Engineer: The target is a DUF1292 domain-containing protein from a Bacillota bacterium, or one domain of it: MGENKTIKIFDENGVEKEVEVIAYFTLAMNNKDYLIYTENKTDANGNVEVYTSEVAHRDDNTTELLGVDDDNVWAEIKKVMIEIAKDGE

The starting binder is a 123-residue nanobody: QVQLVESGGGLAKPGGSLRLSCVATGTLSDANDWGWYRQAPGKDRELVAEIDSDGIAKYADSVKGRFTISRDDAKNAVYLQMSDLKSEDTAVYYCNIIDVSNTGGLLRADKYWGQGTRVTVSS

The predicted pose of the binder on its target:
Amino acid sequence: MGENKTIKIFDENGVEKEVEVIAYFTLAMNNKDYLIYTENKTDANGNVEVYTSEVAHRDDNTTELLGVDDDNVWAEIKKVMIEIAKDGE
Amino acid sequence: QVQLVESGGGLAKPGGSLRLSCVATGTLSDANDWGWYRQAPGKDRELVAEIDSDGIAKYADSVKGRFTISRDDAKNAVYLQMSDLKSEDTAVYYCNIIDVSNTGGLLRADKYWGQGTRVTVSS
């Protein structure tokens, strides 16, 4: 992973968060954009929490982060995460 | 917690063959890459071969055509068939897994390494 990049997102309550981008990519299977990101928080076992969202581009030039609930999309996202994990070594 | 156990290393003559095995204990997800790395004395550890969950393999240039990686998911195992061995293949060989799971929208990548198995190729 090269340069650390952060972006600002808004949660469902409209509260602004600054998150670190781990990856931003387009899947060929559906031509949609996805974001893997972290708030650099850890769970009870010390693992860094990593989140994934679909990036929806709205007609008014705004963007929205959506949940991912398609198993085939998750399989492709996991492949991206595997490659990211390899680069971190 | 996953643990990896390598076996099959030993002494071989140039031109000979060895088959390395690595068996994982514990539970893996359905999304993982297995790899074999090696480290000769005084050198950096280098990738030898890797194989993804779809069975697609990649090899270091130095071993292409001589080594074959394969996986058996039913046995939680990965293998490295080494043929036409050369003295330059002398190293400790390490098994590696990168296992990615999703729990409630949280992604997790876990890396596991074996203890290594020594391969010596000498005349």

Where do they meet?

Analyst: The binder's CDR3 lies against a target helix running from Trp74 to Lys86 and reaches the strand around target Val50. Acidic residues in CDR1 and CDR2 pair with the helix's lysines. Numbering is sequential along each chain, with no antibody scheme. Every structure and outcome here is predicted, and none is measured.

Engineer: Binder Asp33 touches target Ile82 and forms a salt bridge with Lys86, close to the like-charged Glu83. Is glutamate in its place a good idea or a bad one?

Analyst: Neither, really. Predicted binding holds steady. Glutamate keeps the salt bridge and the unfavorable neighbor, so extra length seems to buy nothing. Asp33 stays.

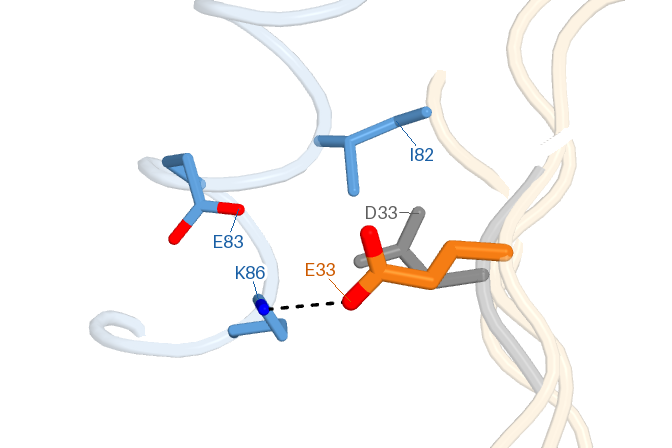
Glutamate in place of Asp33 near target Ile82, Glu83 and Lys86, with the old side chain gray, the new one orange and target residues blue. The close-ups each come from a single predicted structure, whose polar contacts are dashed; the description keeps to bonds found in a majority of the models.

Engineer: Binder Val100 rests against target Lys78, Met81 and Ile82, while binder Lys111 contacts Ala85 and pairs with Glu89. Would tryptophan in place of Val100 and glutamine in place of Lys111 be preferred?

Analyst: No, the starting design is predicted to bind far better. The variant cannot be placed reliably. Crowding by tryptophan or the lost charge could be responsible.

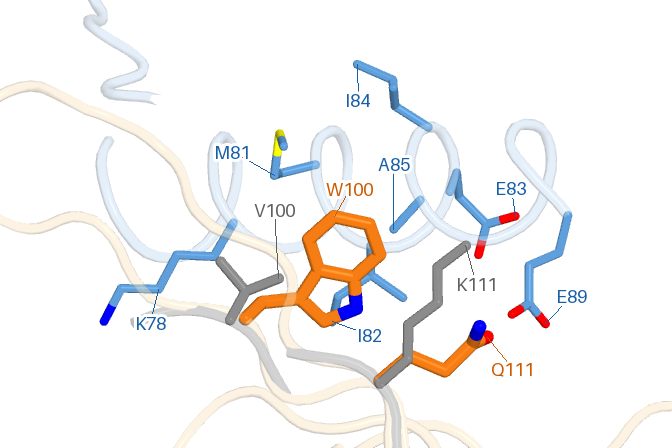
Tryptophan at 100 and glutamine at 111, overlaid on the earlier pose, near target Met81, Ile82 and Glu89.

Engineer: Binder Asn102 touches target Trp74, and binder Leu107 nestles among Ile36, Val50, Trp74 and Met81. With leucine in place of Asn102 and valine in place of Leu107, is affinity lost?

Analyst: Yes, predicted affinity falls sharply. Leu102 adds contact with target Lys78, but Val107 no longer reaches the side chains of Ile36 and Val50. An underfilled hydrophobic pocket is plausible, though the edits aren't separated.

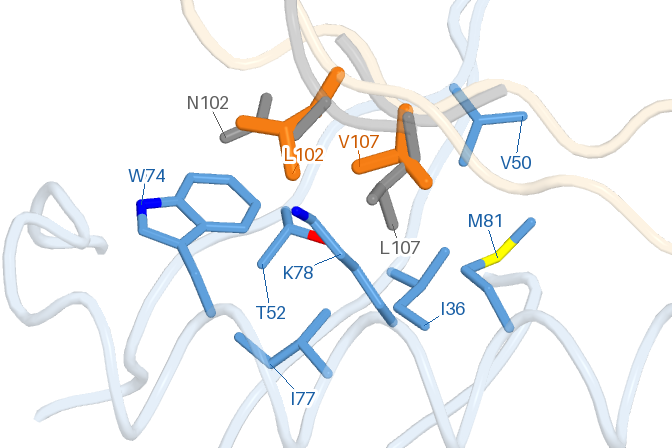
Leucine at 102 and valine at 107 among target Ile36, Val50, Trp74, Lys78 and Met81.

Engineer: Does histidine in place of Asn102, beside target Trp74, enhance binding by itself?

Analyst: Yes, modelled binding improves, making this the best design so far. The ring touches both Trp74 and Lys78, and binder Gly105 and Leu107 gain contacts with target Thr52. Histidine may help seat the whole loop.

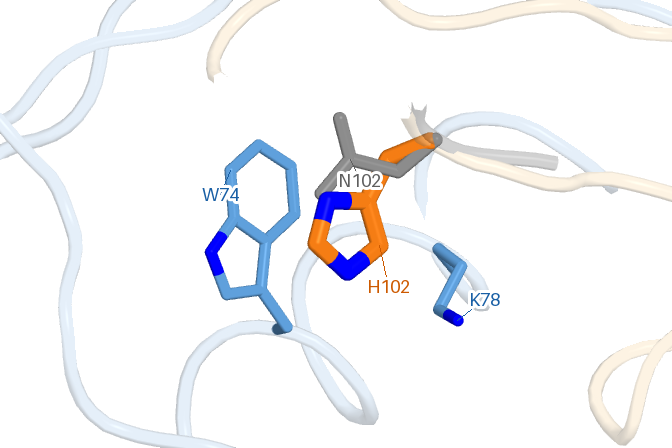
Histidine in place of Asn102 beside target Trp74 and Lys78.

Engineer: Take aspartate in place of that His102, serine in place of Gly105 and arginine in place of Leu106. Gly105 makes a backbone hydrogen bond with target Thr52, and Leu106 touches target Glu49 and Tyr51. Does this hurt binding?

Analyst: Yes, it is predicted to hurt. Asp102 pairs with target Lys78, Arg106 pairs with Asp43, and Ser105 keeps the backbone bond. Those contacts don't explain the decline.

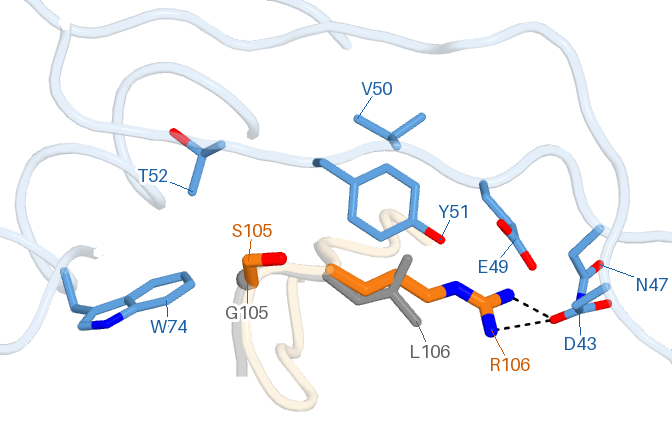
Serine at 105 and arginine at 106 near target Asp43, Glu49, Tyr51 and Thr52.

Engineer: What's aspartate in place of Leu107, in the pocket lined by target Ile36, Trp74 and Met81, likely to do?

Analyst: Likely diminish predicted binding, by a lot. Aspartate forms hydrogen bonds with target Thr52 but loses Ile36, and neighboring binder residues lose contacts too. Burying a charge among hydrophobic groups probably costs more than those bonds repay.

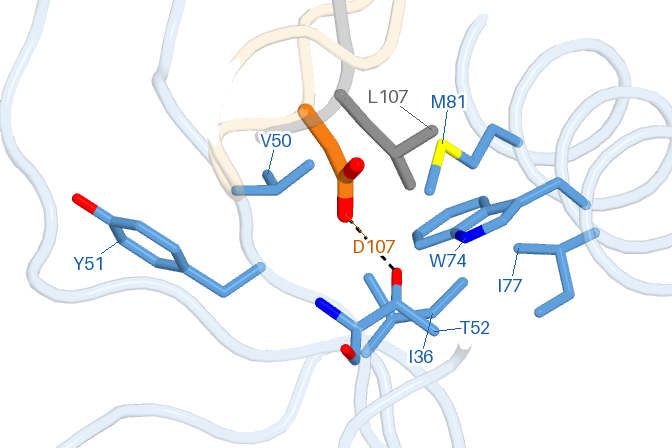
Aspartate in place of Leu107 among target Ile36, Thr52, Trp74 and Met81.

Engineer: Binder Ile98 touches target Ile82, Ala85 and Lys86, and binder Leu106 still lies against Glu49 and Tyr51. Is tryptophan in place of Ile98, with arginine in place of Leu106, a good idea?

Analyst: Good idea: predicted affinity rises, and both edits join His102 in the best design so far. Trp98 gives up target Ile82 but forms a hydrogen bond with Glu89. Arg106 keeps Tyr51 and adds salt bridges with Asp43 and Glu49, a natural match for that acidic patch. Either edit could supply the gain.

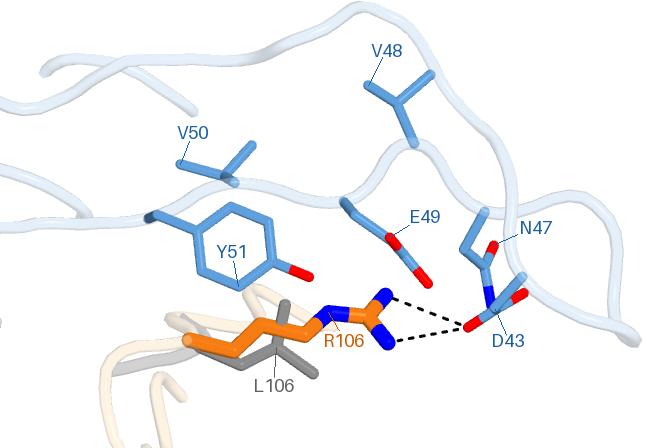
Arginine in place of Leu106 near target Asp43, Glu49 and Tyr51.

Engineer: Now consider glutamate in place of Asp33, isoleucine in place of Trp98 and leucine in place of Gly105. The current residues bond with target Lys86, Glu89 and Thr52, respectively. Would this design be preferred?

Analyst: No, neither is predicted to bind better, so nothing carries forward. Leu105 adds contacts with target Gly67, Val68 and Trp74, and Ile98 regains Ile82, while binder Asp30 and Lys111 lose their salt bridges. Gains and losses may cancel.

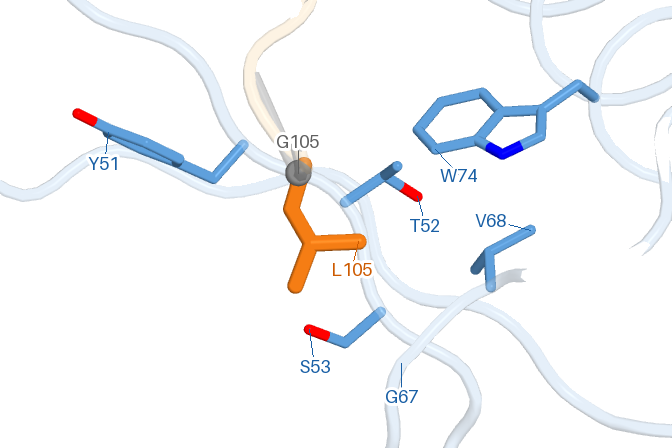
Leucine in place of Gly105 near target Thr52, Gly67, Val68 and Trp74.

Engineer: Does serine in place of Val100, against target Lys78, Met81 and Ile82, lose affinity?

Analyst: Yes, computed affinity drops. Serine bonds to the backbone of Lys78 but loses Met81, and several polar contacts elsewhere disappear. This stretch of helix seems to suit a compact nonpolar side chain.

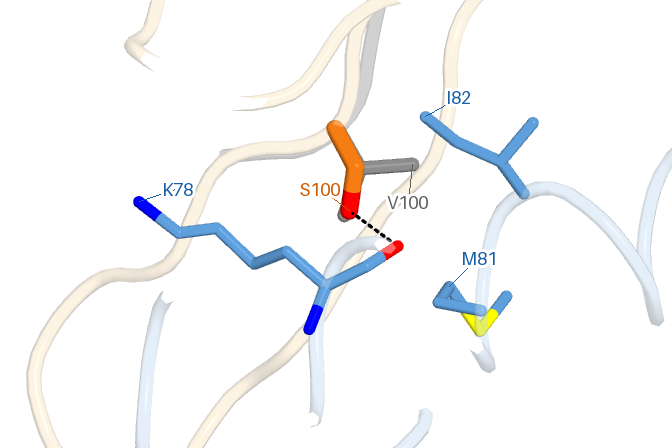
Serine in place of Val100 against target Lys78, Met81 and Ile82.

Engineer: Binder Trp98 bonds with target Glu89, and binder His102 touches Trp74 and now bonds with Lys78. Do isoleucine in place of Trp98 and methionine in place of His102 enhance binding?

Analyst: No, they greatly reduce predicted binding. Ile98 trades Glu89 for Ile82, Met102 keeps only Trp74, and the loop loses links to target Thr52 and Asp43. Isoleucine is tolerated in the earlier three-edit design, so methionine is the likelier cause, though it isn't isolated.

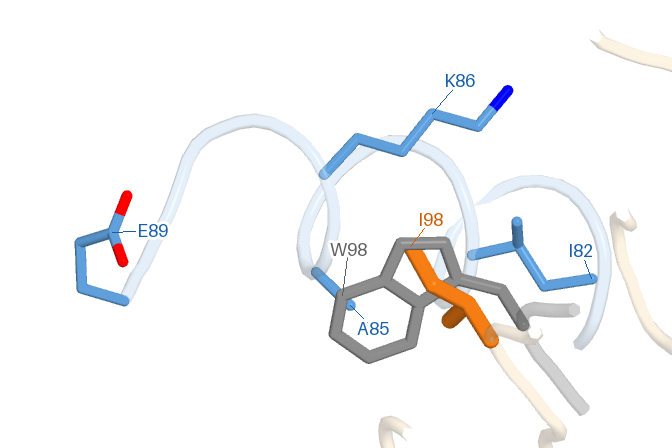
Isoleucine in place of Trp98 near target Ile82, Ala85, Lys86 and Glu89.

Engineer: Binder Gly105 bonds with target Thr52, and binder Arg106 pairs with Asp43 and Glu49. Does it hurt to put arginine in place of Gly105 and tyrosine in place of Arg106?

Analyst: Yes, predicted binding suffers badly. Arg105 reaches target Ser53 and Leu66, and Tyr106 forms a hydrogen bond with Asp43, but both salt bridges are gone. Moving the charge away from the acidic patch may be the cost.

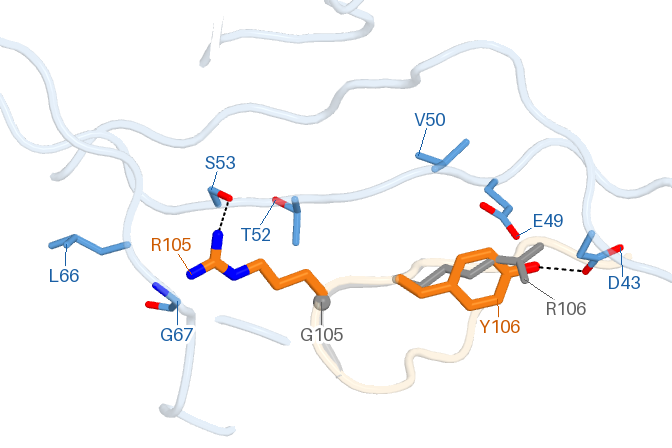
Arginine at 105 and tyrosine at 106 near target Asp43, Glu49, Ser53 and Leu66.

Engineer: Binder Asp33 still pairs with target Lys86. What's glutamate alone likely to do in the best design so far?

Analyst: Likely nothing, as predicted binding is about the same. Glutamate preserves the local contacts, although polar links to target Lys78 and Glu89 lapse elsewhere. Either acid appears to serve, and Asp33 remains.

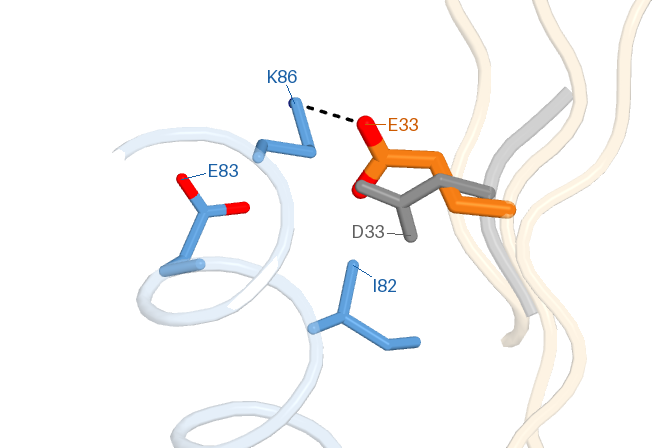
Glutamate in place of Asp33 beside target Ile82, Glu83 and Lys86.

Engineer: What about asparagine in place of that Asp33, with arginine in place of His102, the contact for target Trp74 and Lys78? Good idea or bad?

Analyst: Bad idea: modelled binding drops steeply. Asn33 loses the Lys86 salt bridge. Arg102 pairs with target Asp71 but brings positive charge near Lys78. Both edits plausibly worsen the charge match with the helix.

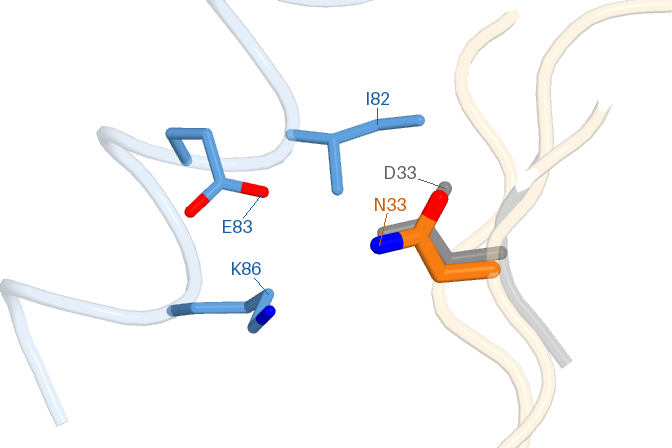
Asparagine in place of Asp33 near target Ile82, Glu83 and Lys86.

Engineer: Take glutamate in place of Asp33, leucine in place of Ser101 and phenylalanine in place of Arg106. Asp33 pairs with target Lys86, Ser101 only grazes Lys78, and Arg106 pairs with Asp43 and Glu49. Would that be preferred?

Analyst: No, the best design so far is predicted to bind much better. No dependable binding arrangement emerges. Glutamate alone is neutral, so suspicion falls on the added bulk at 101 or the lost charge at 106.

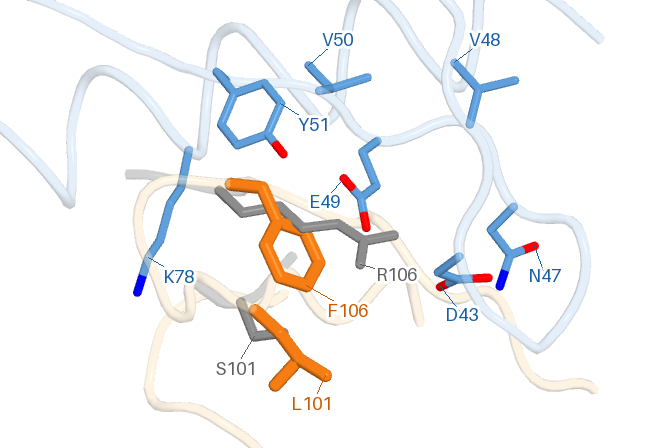
Leucine at 101 and phenylalanine at 106 with target Asp43, Glu49, Tyr51 and Lys78.

Engineer: Binder Asp33 and Trp98 both contact target Lys86, while binder Arg108 just brushes Asp43 and Asn47. Is affinity lost with glycine in place of both Asp33 and Trp98, and lysine in place of Arg108?

Analyst: Yes, the predicted loss is large, and the binder's position becomes uncertain. Removing two side chains that grip the helix end probably matters more than the conservative lysine edit.

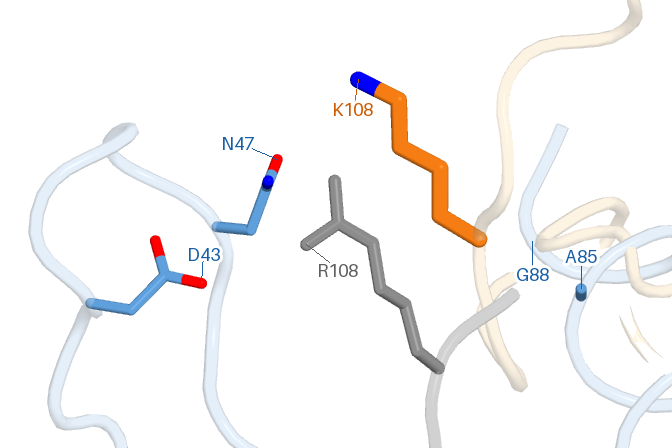
Lysine in place of Arg108, overlaid on the earlier pose, near target Asp43 and Asn47.

Engineer: Binder Gly105 offers only its backbone bond to target Thr52. Does leucine alone in its place enhance binding?

Analyst: No, predicted binding is essentially unaltered, so Gly105 stays. Leucine keeps that bond and touches target Gly67, Val68 and Trp74, while binder His102 loses its hydrogen bond to Lys78. There is room for leucine, but no evident net gain.

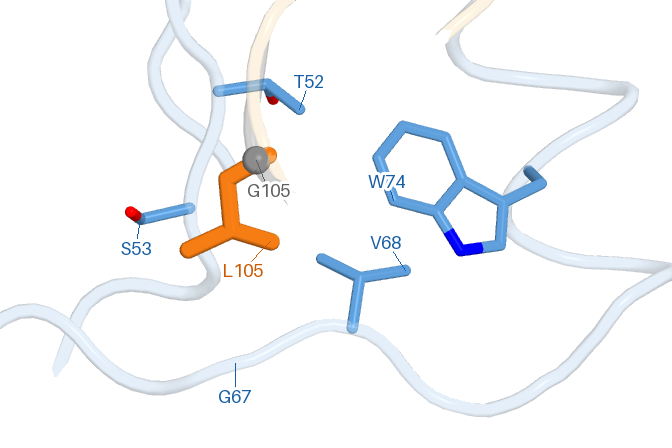
Leucine in place of Gly105 near target Thr52, Gly67, Val68 and Trp74.

Engineer: Combine leucine in place of Gly105 with valine in place of Ala31 and threonine in place of Arg108. Ala31 touches target Lys78, and Arg108 skims Asp43 and Asn47. Does that hurt binding?

Analyst: No, it is predicted to help, and all three edits are kept. Val31 spreads across target Ala75, Lys78 and Lys79, Leu105 makes the same contacts as before, and Thr108 has no stable partner. Since leucine alone is neutral, the gain presumably involves Val31, Thr108 or the combination.

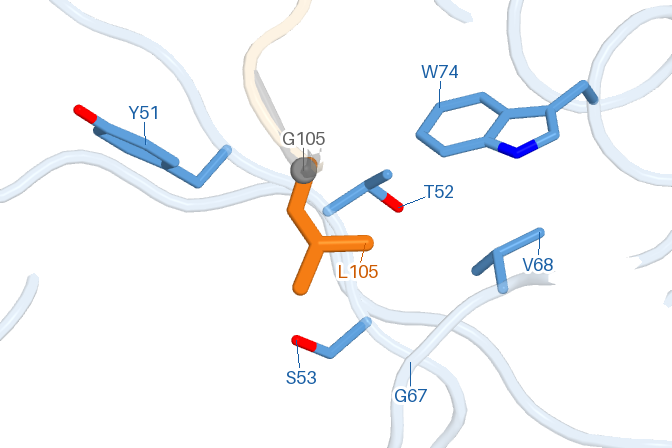
Leucine in place of Gly105 beside target Tyr51, Thr52, Val68 and Trp74.

Engineer: Which design comes out best overall?

Analyst: That one, carrying Val31, Trp98, His102, Leu105, Arg106 and Thr108. It has a confidently modelled interface and is predicted to bind far better than the start: QVQLVESGGGLAKPGGSLRLSCVATGTLSDVNDWGWYRQAPGKDRELVAEIDSDGIAKYADSVKGRFTISRDDAKNAVYLQMSDLKSEDTAVYYCNIWDVSHTGLRLTADKYWGQGTRVTVSS

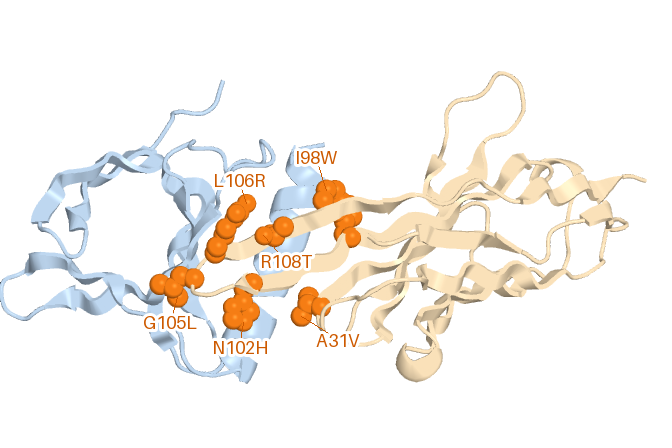
The final complex, with the target pale blue, the binder pale orange and side chains that differ from the start as orange spheres.

Engineer: What does this target want from a binder?

Analyst: The predictions favor a hydrophobic center with matched charges around it. In the binder, Leu107 fills the pocket by target Ile36, Trp74 and Met81, Val100 covers the helix, and His102 sits against Trp74 and Lys78. The binder's backbone at 105 and 107 bonds to the target strand.

Around that center, binder Asp30, Glu50, Asp54 and either acid at 33 meet the helix lysines, while Arg106 and Lys111 meet target Asp43 and Glu89. Valine at 31 and tryptophan at 98 fit well, though neither has an isolated benefit.

The clearest things to avoid are an acid at 107 and a small polar residue at 100. With less certainty, because the edits come in groups, the predictions also disfavor shortening Leu107, enlarging Val100, replacing His102 and removing the charge at 33 or 106.